Engineer: The target is a nucleotidyltransferase domain-containing protein from Bacillaceae: MNHVDQIIQSISSLNFVCTVDIVGSHSNDTNDKYSDVDLVVHVLDEPADKALLRISYFLCEKYSPLWYDYANSLMPNKFLVSMYFENTTPFKFIDIGIINNEAQFYNKDDFKNDKWIHLMKLWVMNFKYYVRKSERFESSFNNMMASAGINDFKNHADGFKKLLNVLSTKESINKKNLWLLYNEYQIHKHLY

The starting nanobody, numbered sequentially along its chain, is: QLQLVESGGGLVQAGGSMRLSCAASGFTSISAWGWHRQAPGKQRELVAKINSNAIKYDDSVKGRFTISRDNTKNTVYLQMNSLKVEDTAVYYCAAIIVRGYSPNRYWGQGTQVTVSS

Predicted complex (target, then binder):
Amino acid sequence: MNHVDQIIQSISSLNFVCTVDIVGSHSNDTNDKYSDVDLVVHVLDEPADKALLRISYFLCEKYSPLWYDYANSLMPNKFLVSMYFENTTPFKFIDIGIINNEAQFYNKDDFKNDKWIHLMKLWVMNFKYYVRKSERFESSFNNMMASAGINDFKNHADGFKKLLNVLSTKESINKKNLWLLYNEYQIHKHLY
Amino acid sequence: QLQLVESGGGLVQAGGSMRLSCAASGFTSISAWGWHRQAPGKQRELVAKINSNAIKYDDSVKGRFTISRDNTKNTVYLQMNSLKVEDTAVYYCAAIIVRGYSPNRYWGQGTQVTVSS
Repeated sequence: MNHVDQIIQSISSLNFVCTVDIVGSHSNDTNDKYSDVDLVVHVLDEPADKALLRISYFLCEKYSPLWYDYANSLMPNKFLVSMYFENTTPFKFIDIGIINNEAQFYNKDDFKNDKWIHLMKLWVMNFKYYVRKSERFESSFNNMMASAGINDFKNHADGFKKLLNVLSTKESINKKNLWLLYNEYQIHKHLY
Repeated sequence: QLQLVESGGGLVQAGGSMRLSCAASGFTSISAWGWHRQAPGKQRELVAKINSNAIKYDDSVKGRFTISRDNTKNTVYLQMNSLKVEDTAVYYCAAIIVRGYSPNRYWGQGTQVTVSS
């Protein structure tokens, strides 16, 4: 049983979880080193915000992910945590989401993120956009650099490098993980 | 239209066995099943659940009860062994259907299980 299947089975065993589905790019796209795993968890008898917190705590206790990050800026009815486990490349993290079709709006203040882990996740996402030549890249990259407080970069490659250098000084950032990102940057720096 | 038909309840002596069945009709696809029970004066509680990924039992029945399903018959079963007087309750079958992102739970009418000493 692979690691993703173990996570799905573990989440599915929780009393408030009905099912877990794999959706999005993992099910439809070529499975390359940039392909994420997207899980949709269907819950009953638990508010979506509380369910996501309980799932996050459960997975942290059982599997000790190297990092996790909540997507707090999504639509009010979307609740998502990203988690990275060392047994994959740093570009393959697992998105675990709950989408509530009820018109209920929950306060996301309890979903606490580390700023630098969040920026590292954005670095990974934007590097994928860059390599894939996504139409989303330019605005997403600029938002990331603004959030990082980095305004003096010569081009996109310089921006990516400068953010990695900032991240290298932060205690919350796993240095082995960061080194892997830097190596991928070096491989693709000629694309700019 | 959408119906859950339970069968198999009744009176049994402590230490005995009983098998409950619940057949669904009018459903196109069932994502998950559950058995719940409600004793007099208590809240309805989950006994066992089954979906495509996992089976889960309440601690009070683990090792004594077995949930299973037959997808070709749209039927869920609960095999209850080593029954105790404390297992006396109305047992409810539940079927869960997911459409889009919203699960919906449908209940059977319940079947009485009485365990006598």

Analyst: Every structure and binding outcome here is predicted from a modeled interface rather than measured.

Engineer: What does R105K do in the binder's CDR3?

Analyst: Computed binding goes down, so the starting sequence remains the working design. R105 lies against target L44 and forms a salt bridge with target D45. Lysine keeps the charge, which suggests that arginine's reach or broad guanidinium group matters too, but the mutant cannot be placed reliably.

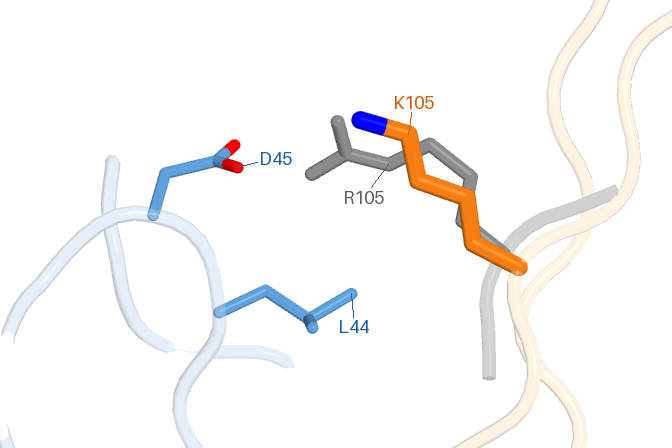
R105K overlaid on the earlier design's pose near target L44 and D45, with the old side chain gray, the new one orange and target residues blue. Each close-up shows one of several predicted models, with close polar atoms joined by dashes; the discussion ignores those that don't recur across predictions.

Engineer: And the opposite exchange in CDR2, K49R?

Analyst: That also takes computed binding down. K49 hydrogen bonds to the target backbone at S12, L14 and V17 and touches target S13. Its compact ammonium tip may fit among those carbonyls better than a flat guanidinium, though arginine's own contacts are uncertain.

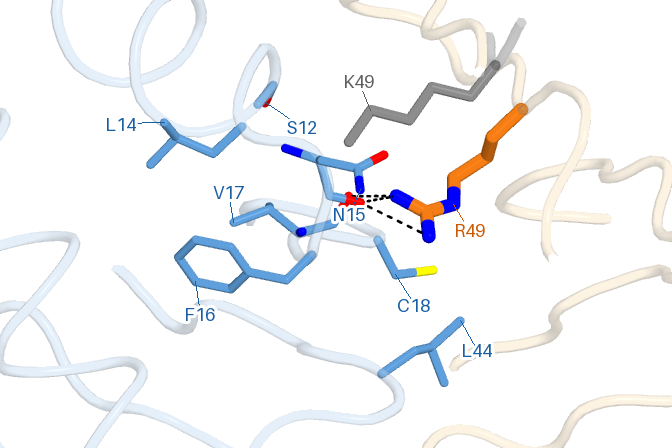
K49R with target S12, L14, N15, V17 and C18.

Engineer: How does Y101D in CDR3 fare?

Analyst: Computed binding stays about level, and the working design keeps tyrosine. Y101 rests on the hydrophobic target residues V40 and I99, while the aspartate mutant has no dependable placement. The contacts don't explain why losing the ring makes so little difference.

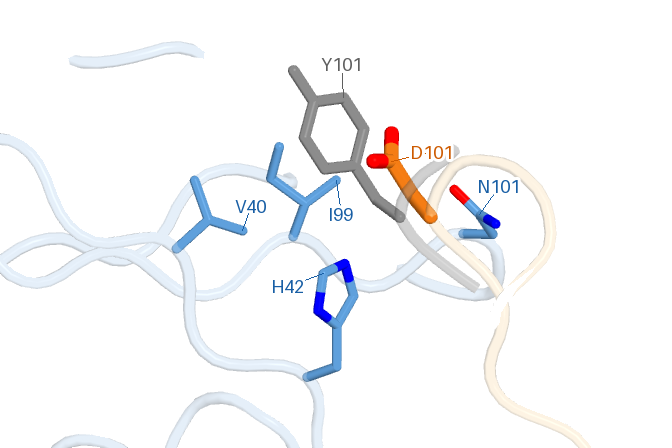
Y101D with target V40, H42, I99 and N101.

Engineer: What about S31R in CDR1?

Analyst: Computed binding goes up, and S31R joins the working design. Serine only grazes target T19. Arginine lies along T19 and forms a salt bridge with D21 on the same target strand, so its length and positive charge probably both help.

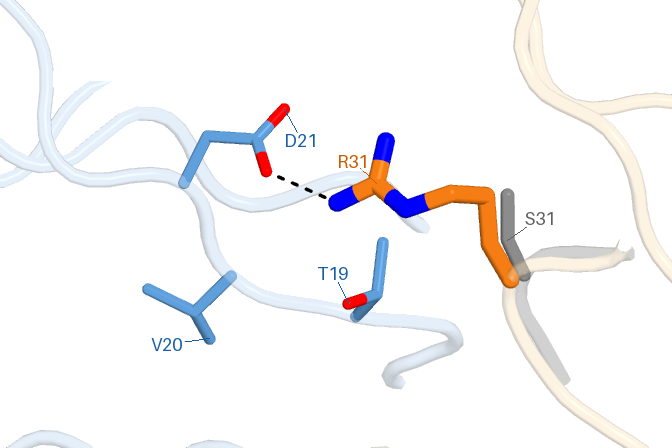
S31R with target T19, V20 and D21.

Engineer: What happens with N53Y in CDR2?

Analyst: Computed binding goes up sharply, and this substitution is carried forward too. Asparagine touches I8 and hydrogen bonds to S12 on a target helix. Tyrosine gives up that bond but keeps I8, packs against target V20 and hydrogen bonds to its backbone. Bridging helix and strand appears to outweigh the losses, which include binder P103's contact with target C18.

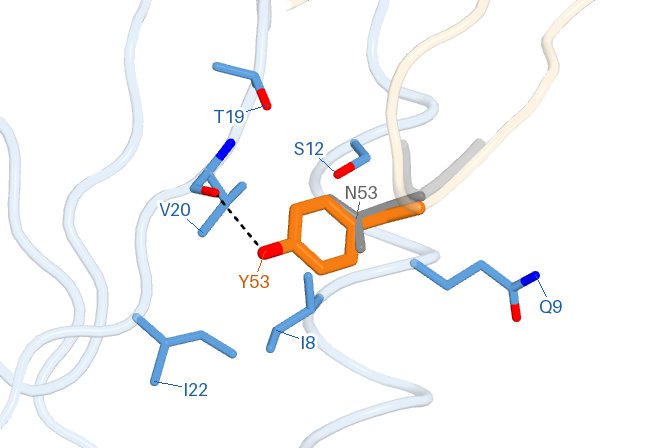
N53Y with target I8, S12, T19 and V20.

Engineer: How does P103M in CDR3 compare with that design?

Analyst: It sends computed binding far down. P103 nestles against target H42 and L44, and the prediction cannot settle where the methionine mutant sits. Proline restricts the backbone, so it may hold the loop in a shape that suits this surface.

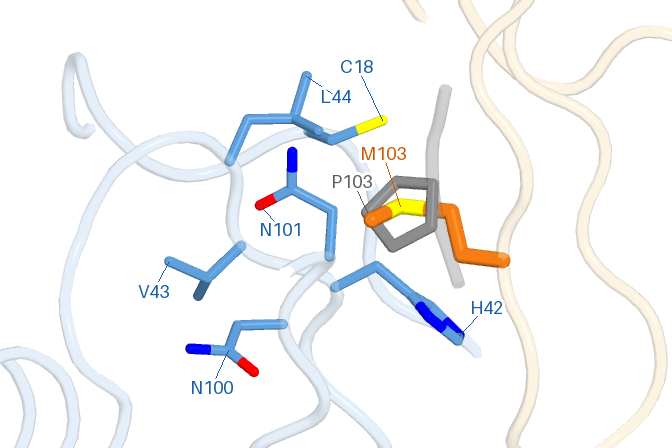
P103M with target C18, H42, V43 and L44.

Engineer: What does the R105Y mutant show?

Analyst: Computed binding goes down steeply. Tyrosine has a surface for packing but no positive charge to replace arginine's salt bridge with target D45. That is a plausible cause, although the mutant's geometry is too uncertain to confirm it.

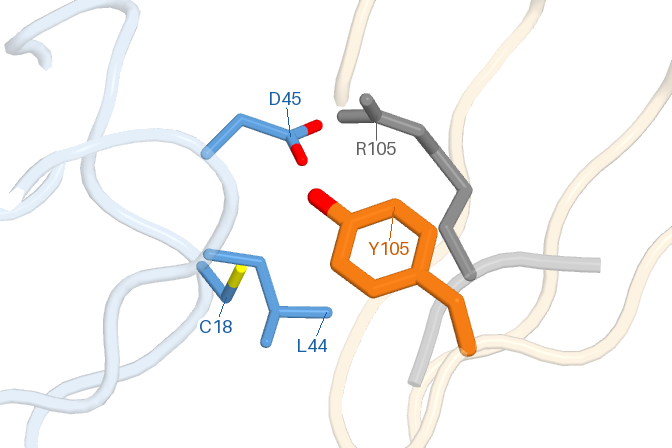
R105Y with target C18, L44 and D45.

Engineer: And A54Q in CDR2?

Analyst: Computed binding goes down by a wide margin. Alanine sits against target S12, whereas glutamine touches target Q9, S12 and S13 and hydrogen bonds to the Q9 backbone. These added contacts don't explain the drop. One possibility is that confining a long polar side chain beside the helix costs more than it returns.

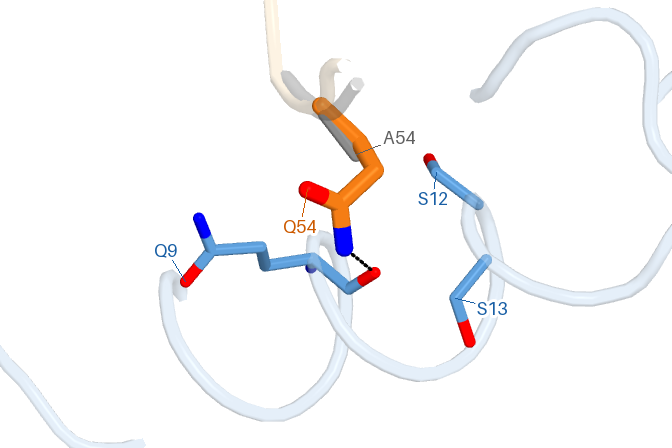
A54Q with target Q9, S12 and S13.

Engineer: What comes of R105L?

Analyst: Computed binding is far down, with no trustworthy arrangement for the complex. Leucine could in principle take over arginine's packing against target L44, but it cannot pair with the charge on target D45. Hydrophobic character alone seems insufficient here.

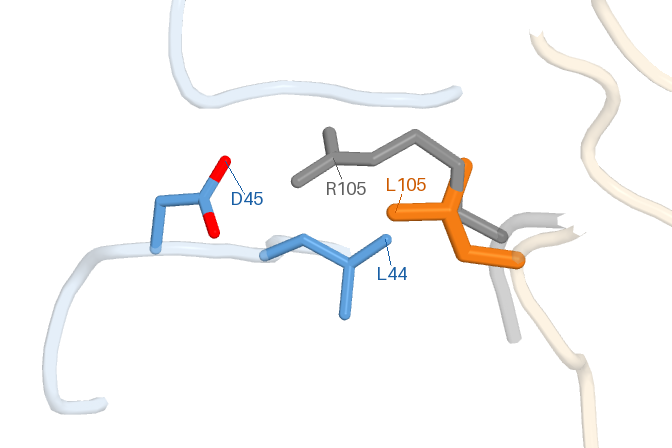
R105L overlaid on the earlier design's pose, with target L44 and D45.

Engineer: How about P103S?

Analyst: This mutant's computed binding goes down heavily. Serine retains proline's contact with target H42 but loses target L44. Farther away, binder R31 stops packing against target T19, and binder Y53 loses both its packing and its hydrogen bond at target V20. As with methionine, removing proline may loosen CDR3, here apparently altering how the other loops meet the target.

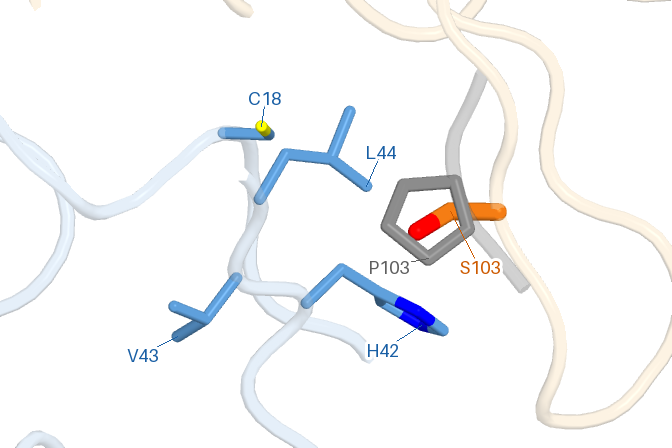
P103S with target C18, H42, V43 and L44.

Engineer: What is the result for K56Y in CDR2?

Analyst: Computed binding goes up, so the working design takes K56Y alongside S31R and N53Y. Lysine touches target S13, while tyrosine leans on N15 in the adjoining target loop. Binder N51 also gains a hydrogen bond to the backbone of target S12, and binder Y53 gains packing against S12. The ring may offer N15's flat amide a better surface and help CDR2 settle.

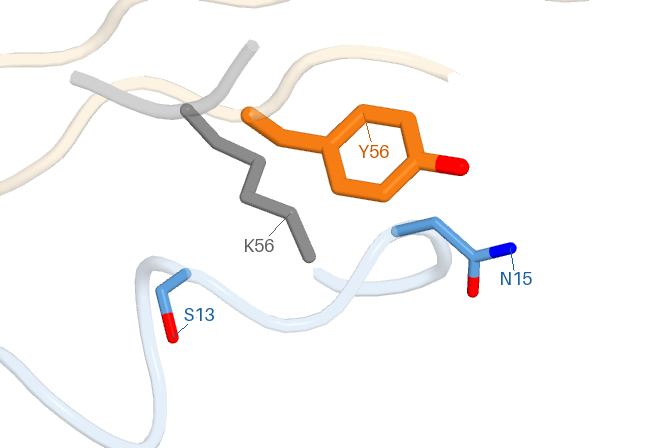
K56Y with target S13 and N15.

Engineer: In the same binder loop, what does N51M do?

Analyst: It brings computed binding down sharply. N51 hydrogen bonds to the target backbone at S12 and C18. Methionine touches target S12 and T19 but makes neither bond, and binder Y53 and A54 lose contact with target S12 and S13, respectively. This spot seems to need a small polar group that can satisfy the backbone.

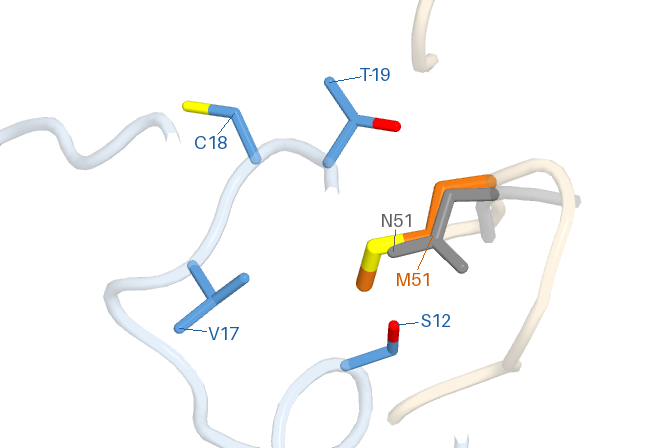
N51M with target S12, V17, C18 and T19.

Engineer: Where does R105I land?

Analyst: Computed binding goes down. Isoleucine preserves the contact with target L44, but the salt bridge to target D45 disappears, as does binder N51's hydrogen bond to target S12. Together with lysine, tyrosine and leucine, this suggests that neither charge nor packing alone replaces arginine.

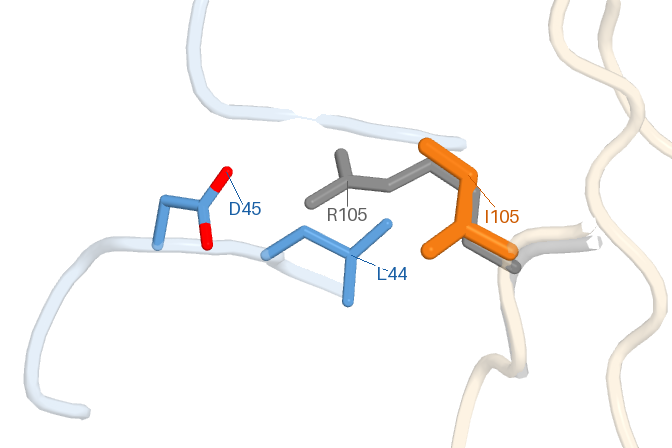
R105I with target L44 and D45.

Engineer: And S102N in CDR3?

Analyst: Computed binding is essentially unchanged, and serine stays. S102 hydrogen bonds to N101 in a target loop, while asparagine simply rests against it. That bond may contribute little, or the new packing may compensate.

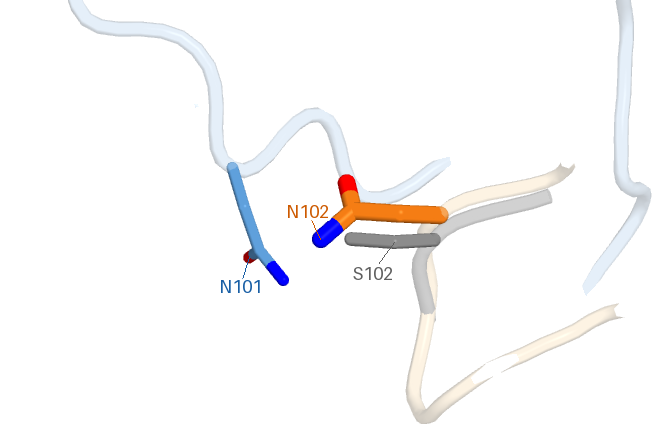
S102N with target N101.

Engineer: What happens with K49I?

Analyst: Computed binding goes a long way down. Lysine's hydrogen bonds to the target backbone at S12, L14 and V17 give way to packing against target N15. Isoleucine's side chain cannot donate a hydrogen bond, so it probably leaves those carbonyls without a partner.

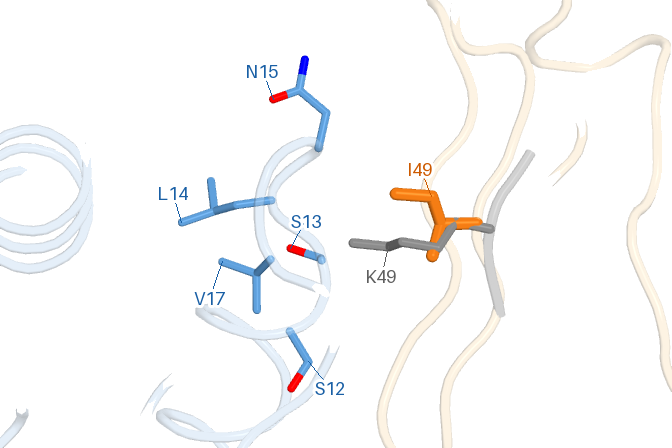
K49I with target S12, L14, N15 and V17.

Engineer: How does V98A in CDR3 do?

Analyst: Its computed binding goes down substantially. Valine and alanine both touch target H42, and binder P103 even picks up a contact with target C18, so the contacts alone don't account for it. Valine's branched side chain may fill the space beside H42 more completely.

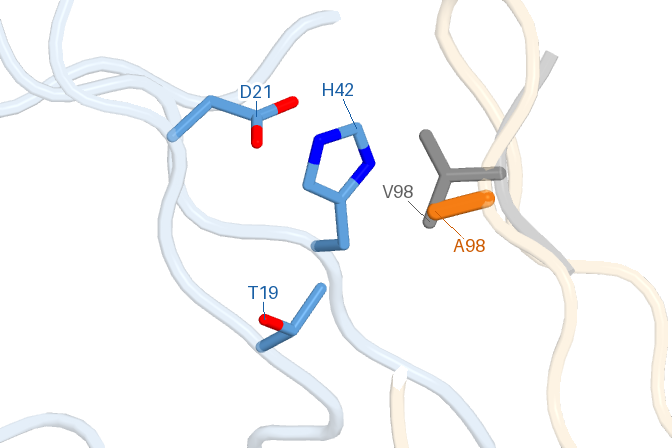
V98A with target T19, D21 and H42.

Engineer: And V98Y at the same position?

Analyst: Computed binding again goes down steeply. Valine's contact with target H42 is well defined, but the tyrosine mutant has no reliable fit. The ring may be too bulky, which, alongside the alanine result, suggests a narrow size preference.

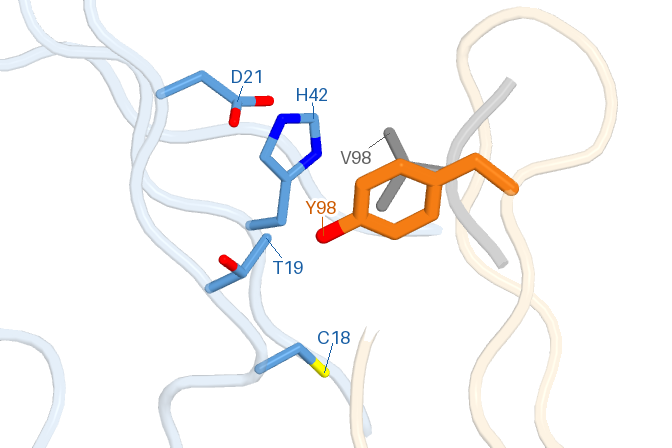
V98Y with target C18, T19, D21 and H42.

Engineer: What about K49E?

Analyst: Computed binding goes far down. Glutamate loses lysine's backbone hydrogen bonds and only brushes target N15, V17 and C18. A negative carboxylate is likely a poor partner for carbonyl oxygens, and a new contact between binder I96 and target L44 does not make up the difference.

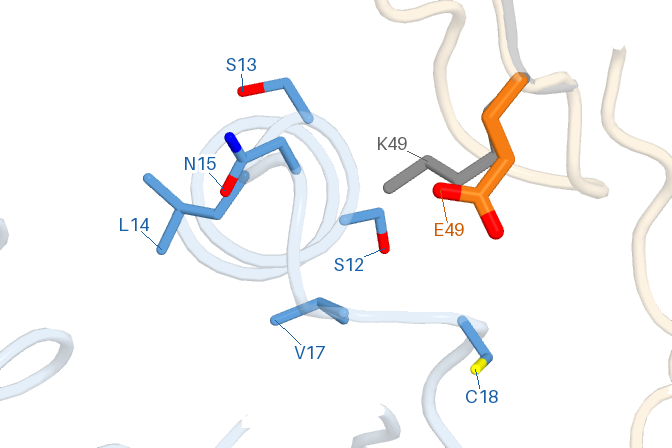
K49E with target S12, L14, N15, V17 and C18.

Engineer: Which design ranks highest overall?

Analyst: The one carrying S31R, N53Y and K56Y, with computed binding far above the start and a confidently predicted interface. Its sequence is: QLQLVESGGGLVQAGGSMRLSCAASGFTSIRAWGWHRQAPGKQRELVAKINSYAIYYDDSVKGRFTISRDNTKNTVYLQMNSLKVEDTAVYYCAAIIVRGYSPNRYWGQGTQVTVSS

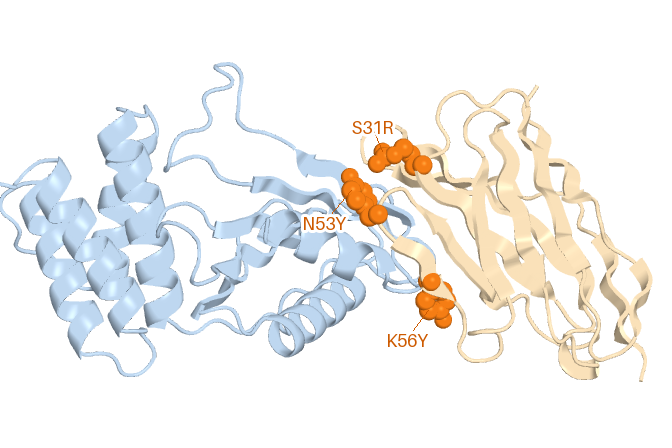
The whole final complex, with the target pale blue, the binder pale orange and the side chains of S31R, N53Y and K56Y as orange spheres.

Engineer: What does this target want from a binder?

Analyst: The predictions favor a CDR2 that hydrogen bonds to exposed target backbone, with lysine at 49 for target S12, L14 and V17, and asparagine at 51 for target S12 and C18. Around these, they prefer tyrosine at 53 to span target I8 and V20, a small alanine at 54, and tyrosine at 56 against target N15.

They also favor arginines at binder positions 31 and 105, each combining packing with a salt bridge, to target D21 and D45 respectively. In CDR3, a medium-sized valine at 98 suits target H42, and a rigid proline at 103 suits target H42 and L44. Binder positions 101 and 102 look more tolerant, though each judgment rests on a single substitution.

The predictions argue against replacing binder K49 or R105, even with the same charge, and against trading backbone hydrogen bonds for hydrophobic contact. They also disfavor glutamine at 54, a much smaller or larger residue at 98, and giving up proline at 103.